# Mutating a minibinder against a DUF1249 domain-containing protein

The target is a DUF1249 domain-containing protein from a Gammaproteobacteria bacterium.

Target sequence: MLALTQVSRQLAPAMLLGNRPLGLGALIDVYERNYAFLWRLFGHALREPGWHVSHSPVNGELHIEVERRSAFTTVLRMTYLFPEEGDSEAEPDLIVNLYDDARVAEVVHWSQRYGTCCEAPGGFADCWRRNCVLGKWLQFLADSHHGPMQARTAGRPPF

Starting binder: MEYRRIKFSKEEKKVVEEFLEEFKKGKIIDEIEREIEELRKKYGGSLSKELKLLERMYEALKENPTLESAEDFLIALAEVKEMAKEIEEQ

Backbone model:
């Protein structure tokens, strides 16, 4: 029978040499950067549960639904509507968990127009790709000169 | 952006394959969960982010037991144990 400590010992040389940008630290760095970026862009709105909208003078509308899941966990459901687009699909473009005690943000669902299903926890590669895409998405929002987030009290989000 | 995996030798891949076989038989589940719980108890404050990701890789292994998910879990476990060792050496 193969013991877990024996497996760890046999694999340690390969696992510990030259893996810094591709290990847990690198993924955590992406999570921390995205959290800080979200706070920089929309910090006040992220503390207020409910539906928020921001308009870009050169692009479209950002819609965020904020859900306080627990004392330290907030769920963001986000959709971007371009001026010539009709209704979005029946789900948000992405769902992000904010963990305020750890100061990290994590993409838990990413939907594309062609339909993407996220039914199971991902490994390193999937988590890396998904959360790096969030970073690029946030940069697009920053470049779009969005106005302040405005809370909506009537109607429902377009997702 | 492409995630570049650690490249295991032929002999190391065989160790991962044996681990995966034992995991699928259920023989090492209690050992794995005991190890994770012990790490959480000792390092839950200092390595909280790392332990969360280790648990993520374990859930992925349980959901879809493949060579890739086993490698991801074993890599995460080794990194957490190395960080824990560095803490003890301070």

All structures and binding effects here are computed predictions, not measurements.

## Round 1: Glu12→Phe/Asp72→Gln

Binder Glu12, in helix 1, rests against target Leu11. Asp72, in helix 4, touches target Phe124 and hydrogen-bonds to its backbone. The variant's predicted affinity, set against the starting design, comes out far behind, and both mutations are dropped. The model cannot place this binder reliably. Phenylalanine may be too bulky, or the longer glutamine may miss the backbone bond.

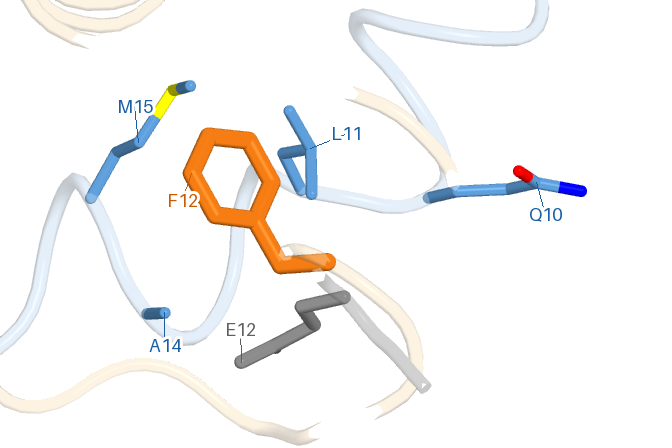
Glu12→Phe overlaid on the earlier pose near target Gln10, Leu11, Ala14 and Met15, with the old side chain gray, the new one orange and target residues blue. The close-ups each come from a single predicted structure, whose polar contacts are dashed; the text counts only contacts that most of the models share.

## Round 2: Glu79→Ser

Binder Glu79, in helix 4, lies against target Gly23 and Leu24 and hydrogen-bonds to the Leu24 backbone. Following the mutation, the complex shows impaired predicted binding, so Glu79 stays. No dependable pose emerges. Serine is probably too short to reach the backbone that glutamate holds.

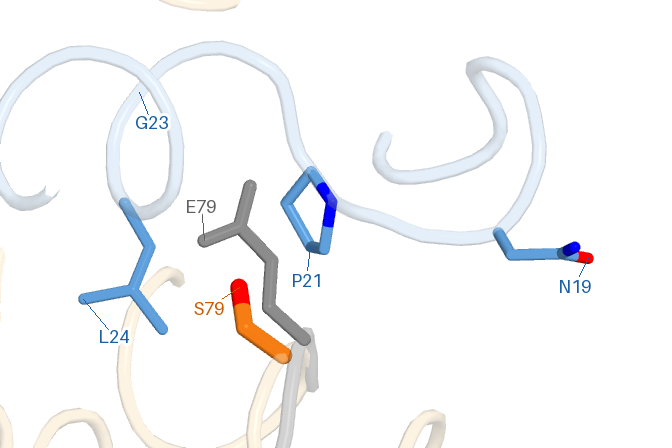
Glu79→Ser with target Asn19, Pro21, Gly23 and Leu24.

## Round 3: Glu31→Lys

Binder Glu31, in helix 2, contacts target Ala3 and Leu4 and hydrogen-bonds to the Leu4 backbone. In this model, the charge reversal appears to leave the binder no better or worse at binding, and it is not kept. Lys31 only grazes target Met1 and Leu4. The lost bond may be dispensable, or offset by a new one from binder Arg4 to the backbone of target Arg20.

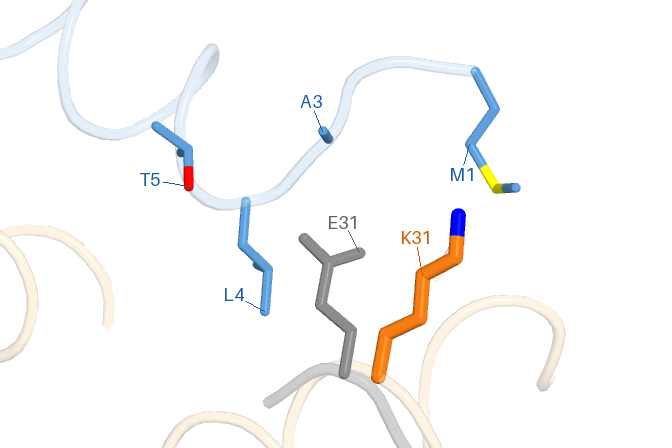
Glu31→Lys with target Met1, Ala3, Leu4 and Thr5.

## Round 4: Met1→Trp/Tyr3→Leu

In the binder's N-terminal loop, Met1 touches target Trp128, while Tyr3 sits among target Leu22, Phe124, Ala125 and Trp128. Predicted affinity comes out even with the best design so far, and neither mutation is retained. Trp1 hardly reaches the target, but Leu3 keeps the tyrosine's partners, suggesting that this patch accepts more than one kind of hydrophobic side chain.

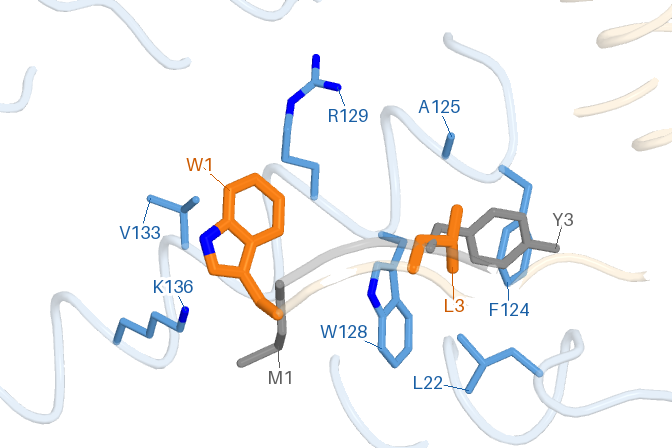
Met1→Trp/Tyr3→Leu with target residues including Leu22, Phe124, Ala125 and Trp128.

## Round 5: Leu74→Phe/Ala78→Tyr

On binder helix 4, Leu74 meets target Val7 and Leu11, and Ala78 meets target Met15. Following the pair of mutations, the complex shows unchanged predicted binding, and both are set aside. Phe74 adds contact with target Leu4 and Tyr78 with target Leu16, while binder Val15 loses target Leu11. The rings seem to fit, but may merely trade one contact for another.

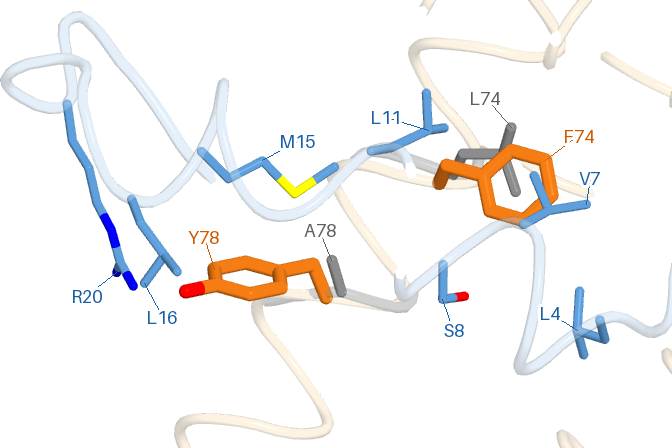
Leu74→Phe/Ala78→Tyr with target residues including Leu4, Val7, Leu11, Met15 and Leu16.

## Round 6: Glu35→Leu/Asp72→Gln

Binder Glu35, in helix 2, leans on target Leu4, and Asp72 bonds to the backbone of target Phe124. In this model, the mutations appear to leave the binder far worse at binding, with no trustworthy pose, and are discarded. Asp72→Gln is shared with round 1, which casts suspicion on losing the short, charged hydrogen-bond acceptor, although that mutation is not tested alone.

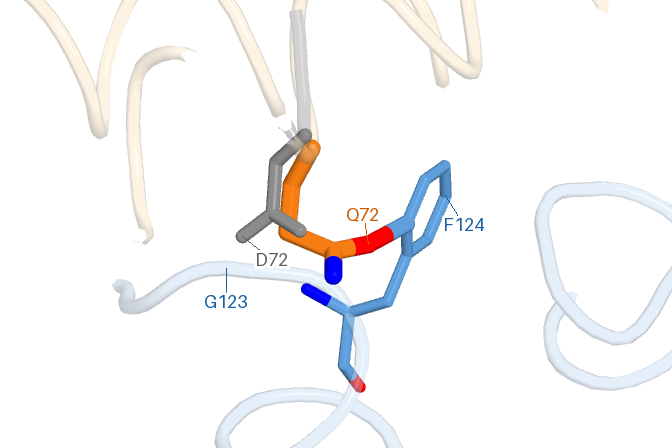
Asp72→Gln with target Gly123 and Phe124.

## Round 7: Ala76→Glu/Val80→Asp

On binder helix 4, Ala76 sits against target Leu24 and Phe124, and Val80 brushes Leu24. The variant's predicted affinity comes out behind the best design so far, so neither mutation stays. Its placement on the target is uncertain. Carboxylates beside these nonpolar side chains would probably shed water without finding a compensating partner.

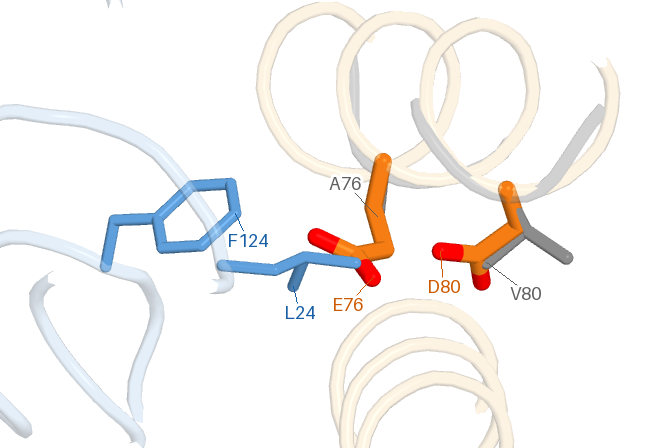
Ala76→Glu/Val80→Asp overlaid on the earlier pose beside target Leu24 and Phe124.

## Round 8: Glu12→Leu/Ala78→Ile

Binder Glu12 contacts target Leu11, and Ala78 contacts Met15 on the same target helix. Following these mutations, the complex shows improved predicted binding, and the variant becomes the best design so far. Leu12 keeps the Leu11 contact without a charge, while Ile78 spreads across target Ser8, Leu11, Ala12 and Met15. Both plausibly suit this largely hydrophobic face, but their contributions cannot be separated here.

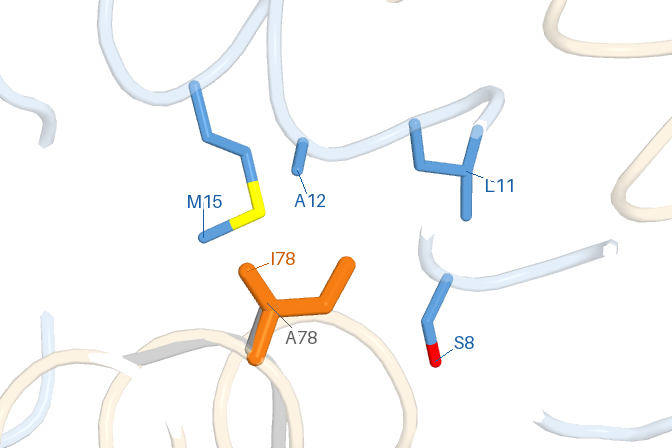
Ala78→Ile with target Ser8, Leu11, Ala12 and Met15.

## Round 9: Arg4→Pro/Lys49→Ile

Binder Arg4, in the N-terminal loop, touches target Leu22. Lys49, in helix 3, contacts target Ile28, Ala102 and Val104, forms a salt bridge with target Glu32 and hydrogen-bonds to the Ala102 backbone. In this model, the pair appears to leave the binder far better at binding, and both mutations are carried forward.

Pro4 touches target Trp128 as well as Leu22, and may stiffen the loop. Ile49 gives up the polar bonds and settles against target Tyr31, Tyr99 and Val104, where burying nonpolar surface may be worth more than a salt bridge. Binder Glu79 also gains a bond to the backbone of target Gly25. The credit belongs to the pair.

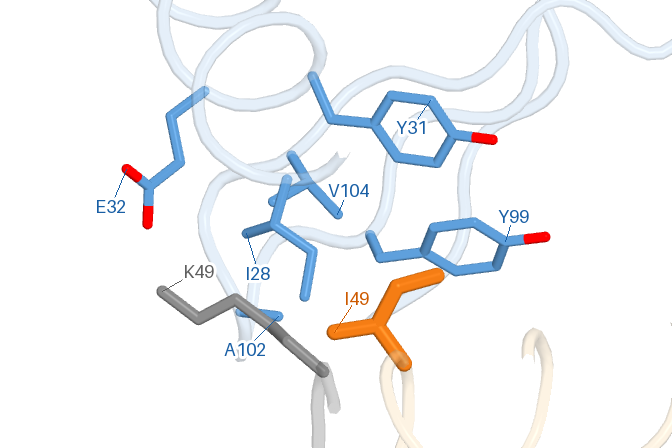
Lys49→Ile with target residues including Tyr31, Glu32, Tyr99 and Val104.

## Round 10: Glu18→Ser/Ile78→Ala

Binder Glu18, in helix 1, skims target Leu2, while Ile78 covers target Ser8, Leu11, Ala12 and Met15. Predicted affinity comes out even with the best design so far, which stands. Ser18 makes no lasting contact and Ala78 retains only Ser8, but binder Phe8 and Leu12 pick up target Val7. That rearrangement may compensate, and it suggests Ile78 is not essential.

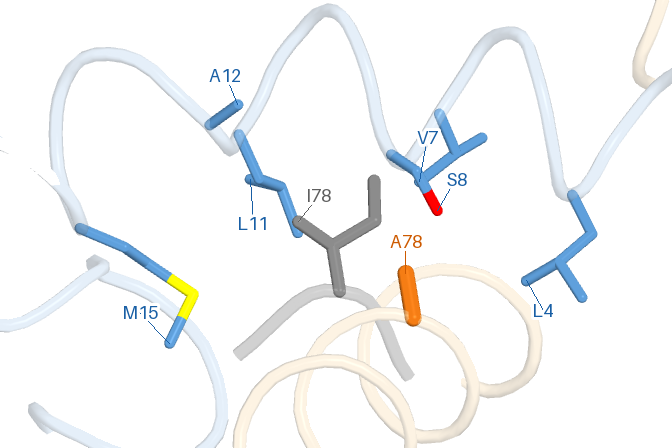
Ile78→Ala with target residues including Ser8, Leu11, Ala12 and Met15.

## Round 11: Glu68→Phe/Leu74→Ala

On binder helix 4, Glu68 lightly touches target Ala125, and Leu74 rests on target Val7 and Leu11. Following the mutations, the complex shows impaired predicted binding, and both are dropped. Phe68 finds no consistent partner, Ala74 only just reaches Leu11, and binder Phe8 loses target Ala14 and Met15. Since phenylalanine at 74 is tolerated in round 5, a gap left by alanine is a plausible cause.

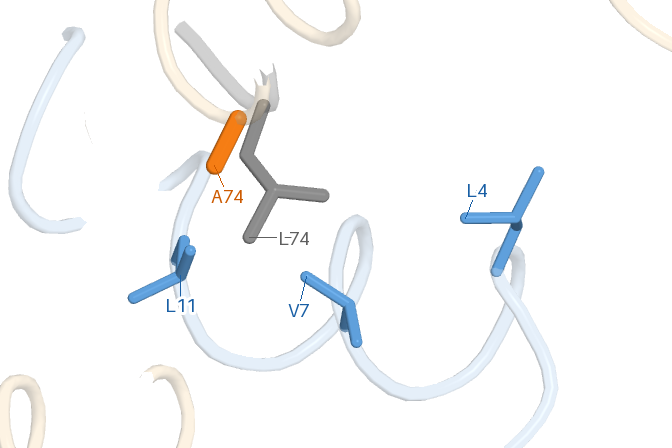
Leu74→Ala with target Leu4, Val7 and Leu11.

## Round 12: Met57→Tyr/Val80→Ile

Binder Met57, in helix 3, lies over target Gly123 and Phe124, and Val80 is at the edge of target Leu24. In this model, the mutations appear to leave the binder far worse at binding, and neither is kept. Tyr57 has the same partners as methionine and Ile80 engages Leu24, but binder Ile75 loses Phe124, Ala76 loses Leu24, and Tyr3 loses a bond to the Gly23 backbone. Crowding is possible, though the contacts do not clearly explain so large a drop.

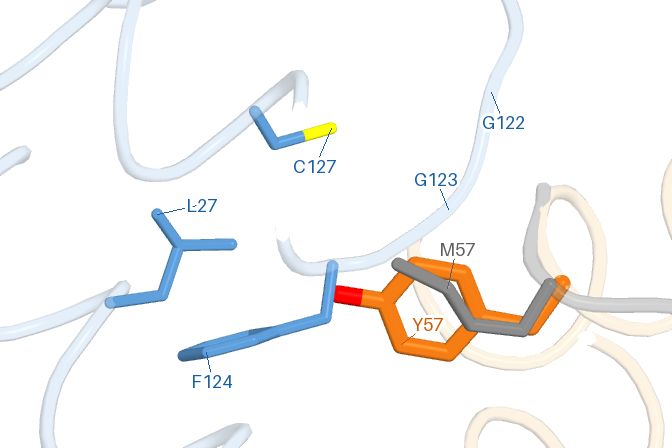
Met57→Tyr with target Leu27, Gly122, Gly123, Phe124 and Cys127.

## Round 13: Arg56→Gln

Binder Arg56, in helix 3, forms a salt bridge with target Glu106 but also sits near the positive charge of target Arg130. The variant's predicted affinity comes out ahead, making it the best design so far. Gln56 touches target Pro121 and hydrogen-bonds to the backbone of Pro121 and Gly122, while binder Lys52 takes over the bridge to Glu106. The neutral amide likely relieves repulsion while gripping the target loop.

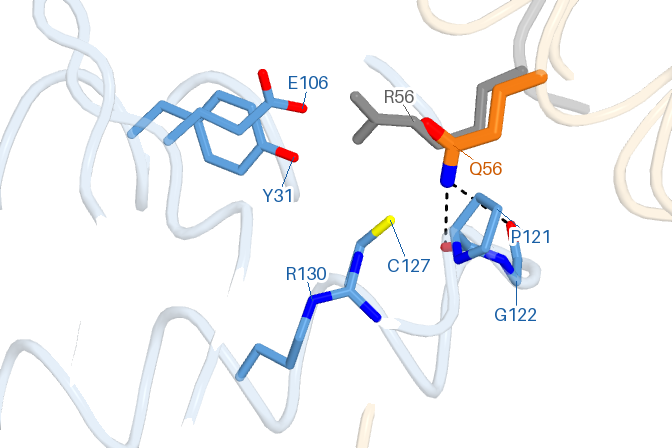
Arg56→Gln with target residues including Glu106, Pro121, Gly122 and Arg130.

## Round 14: Leu53→Tyr/Ile75→Leu

Binder Leu53, in helix 3, nestles among target Leu24, Leu27, Ile28 and Tyr31. Ile75, in helix 4, spans target Met15 and Phe124. Following the mutations, the complex shows severely impaired predicted binding, and both are discarded. The model settles on no reliable arrangement. Tyrosine may overfill the leucine's pocket, though the altered branching at 75 could also matter.

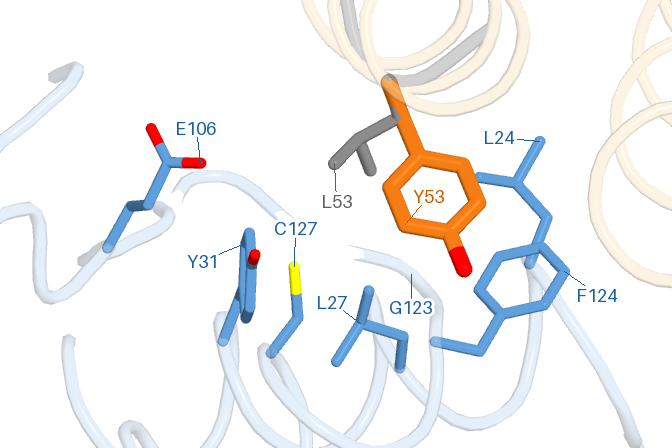
Leu53→Tyr overlaid on the earlier pose among target residues including Leu24, Leu27, Tyr31 and Phe124.

## Round 15: Ile28→Phe/Ile78→Ala

Binder Ile28, in helix 2, touches target Leu4, and Ile78 lies along the target helix from Ser8 to Met15. In this model, the pair appears to leave the binder no better or worse at binding, and is not adopted. The binder shifts on the target, with Phe28 meeting target Met1 and Ala78 keeping only Ser8. New contacts from binder Lys7 and Phe8 to target Gln10 may offset the losses. As in round 10, position 78 looks forgiving.

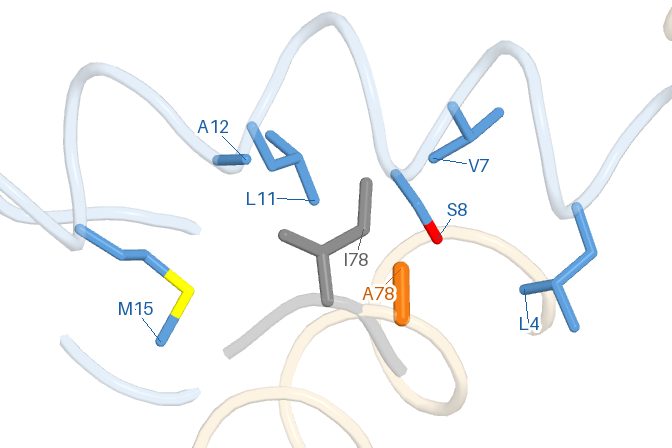
Ile78→Ala shown with target Leu4, Val7, Ser8, Leu11, Ala12 and Met15.

## The final design

The best design overall comes from round 13 and carries Arg4→Pro/Glu12→Leu/Lys49→Ile/Arg56→Gln/Ala78→Ile. It is predicted to bind far better than the start, with a confidently modelled interface.

Final binder: MEYPRIKFSKELKKVVEEFLEEFKKGKIIDEIEREIEELRKKYGGSLSIELKLLEQMYEALKENPTLESAEDFLIALIEVKEMAKEIEEQ

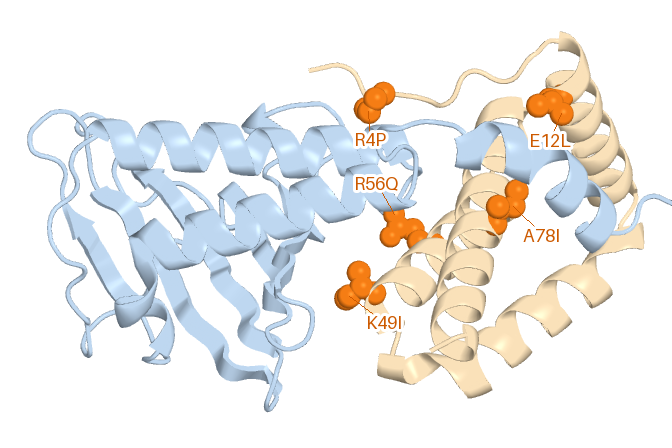
The whole final complex, with the target pale blue, the binder pale orange and side chains that differ from the start as orange spheres.

## What this target wants

The predictions favor broad hydrophobic coverage. Binder Phe8, Leu12, Phe19 and Leu74 line the target helix from Leu4 to Met15, where position 74 seems to need more than alanine and 78 accepts various sizes. Binder Tyr3 and Pro4 cover target Trp128, and Ile49 meets target Tyr99 and Val104. Around target Leu24 and Phe124, the favored binder residues remain the nonaromatic Leu53, Met57 and Ile75, with a small Ala76.

Among polar residues, the predictions favor those that reach exposed target backbone: binder Glu79 at Leu24 and Gly25, Gln56 at Pro121 and Gly122, and probably Asp72 at Phe124.

They argue against shortening binder position 79 to serine or placing a positive charge at 56, near target Arg130. On the weaker evidence of paired mutations, they also argue against glutamine at 72, tyrosine at 53 or 57, and acidic residues at 76 and 80.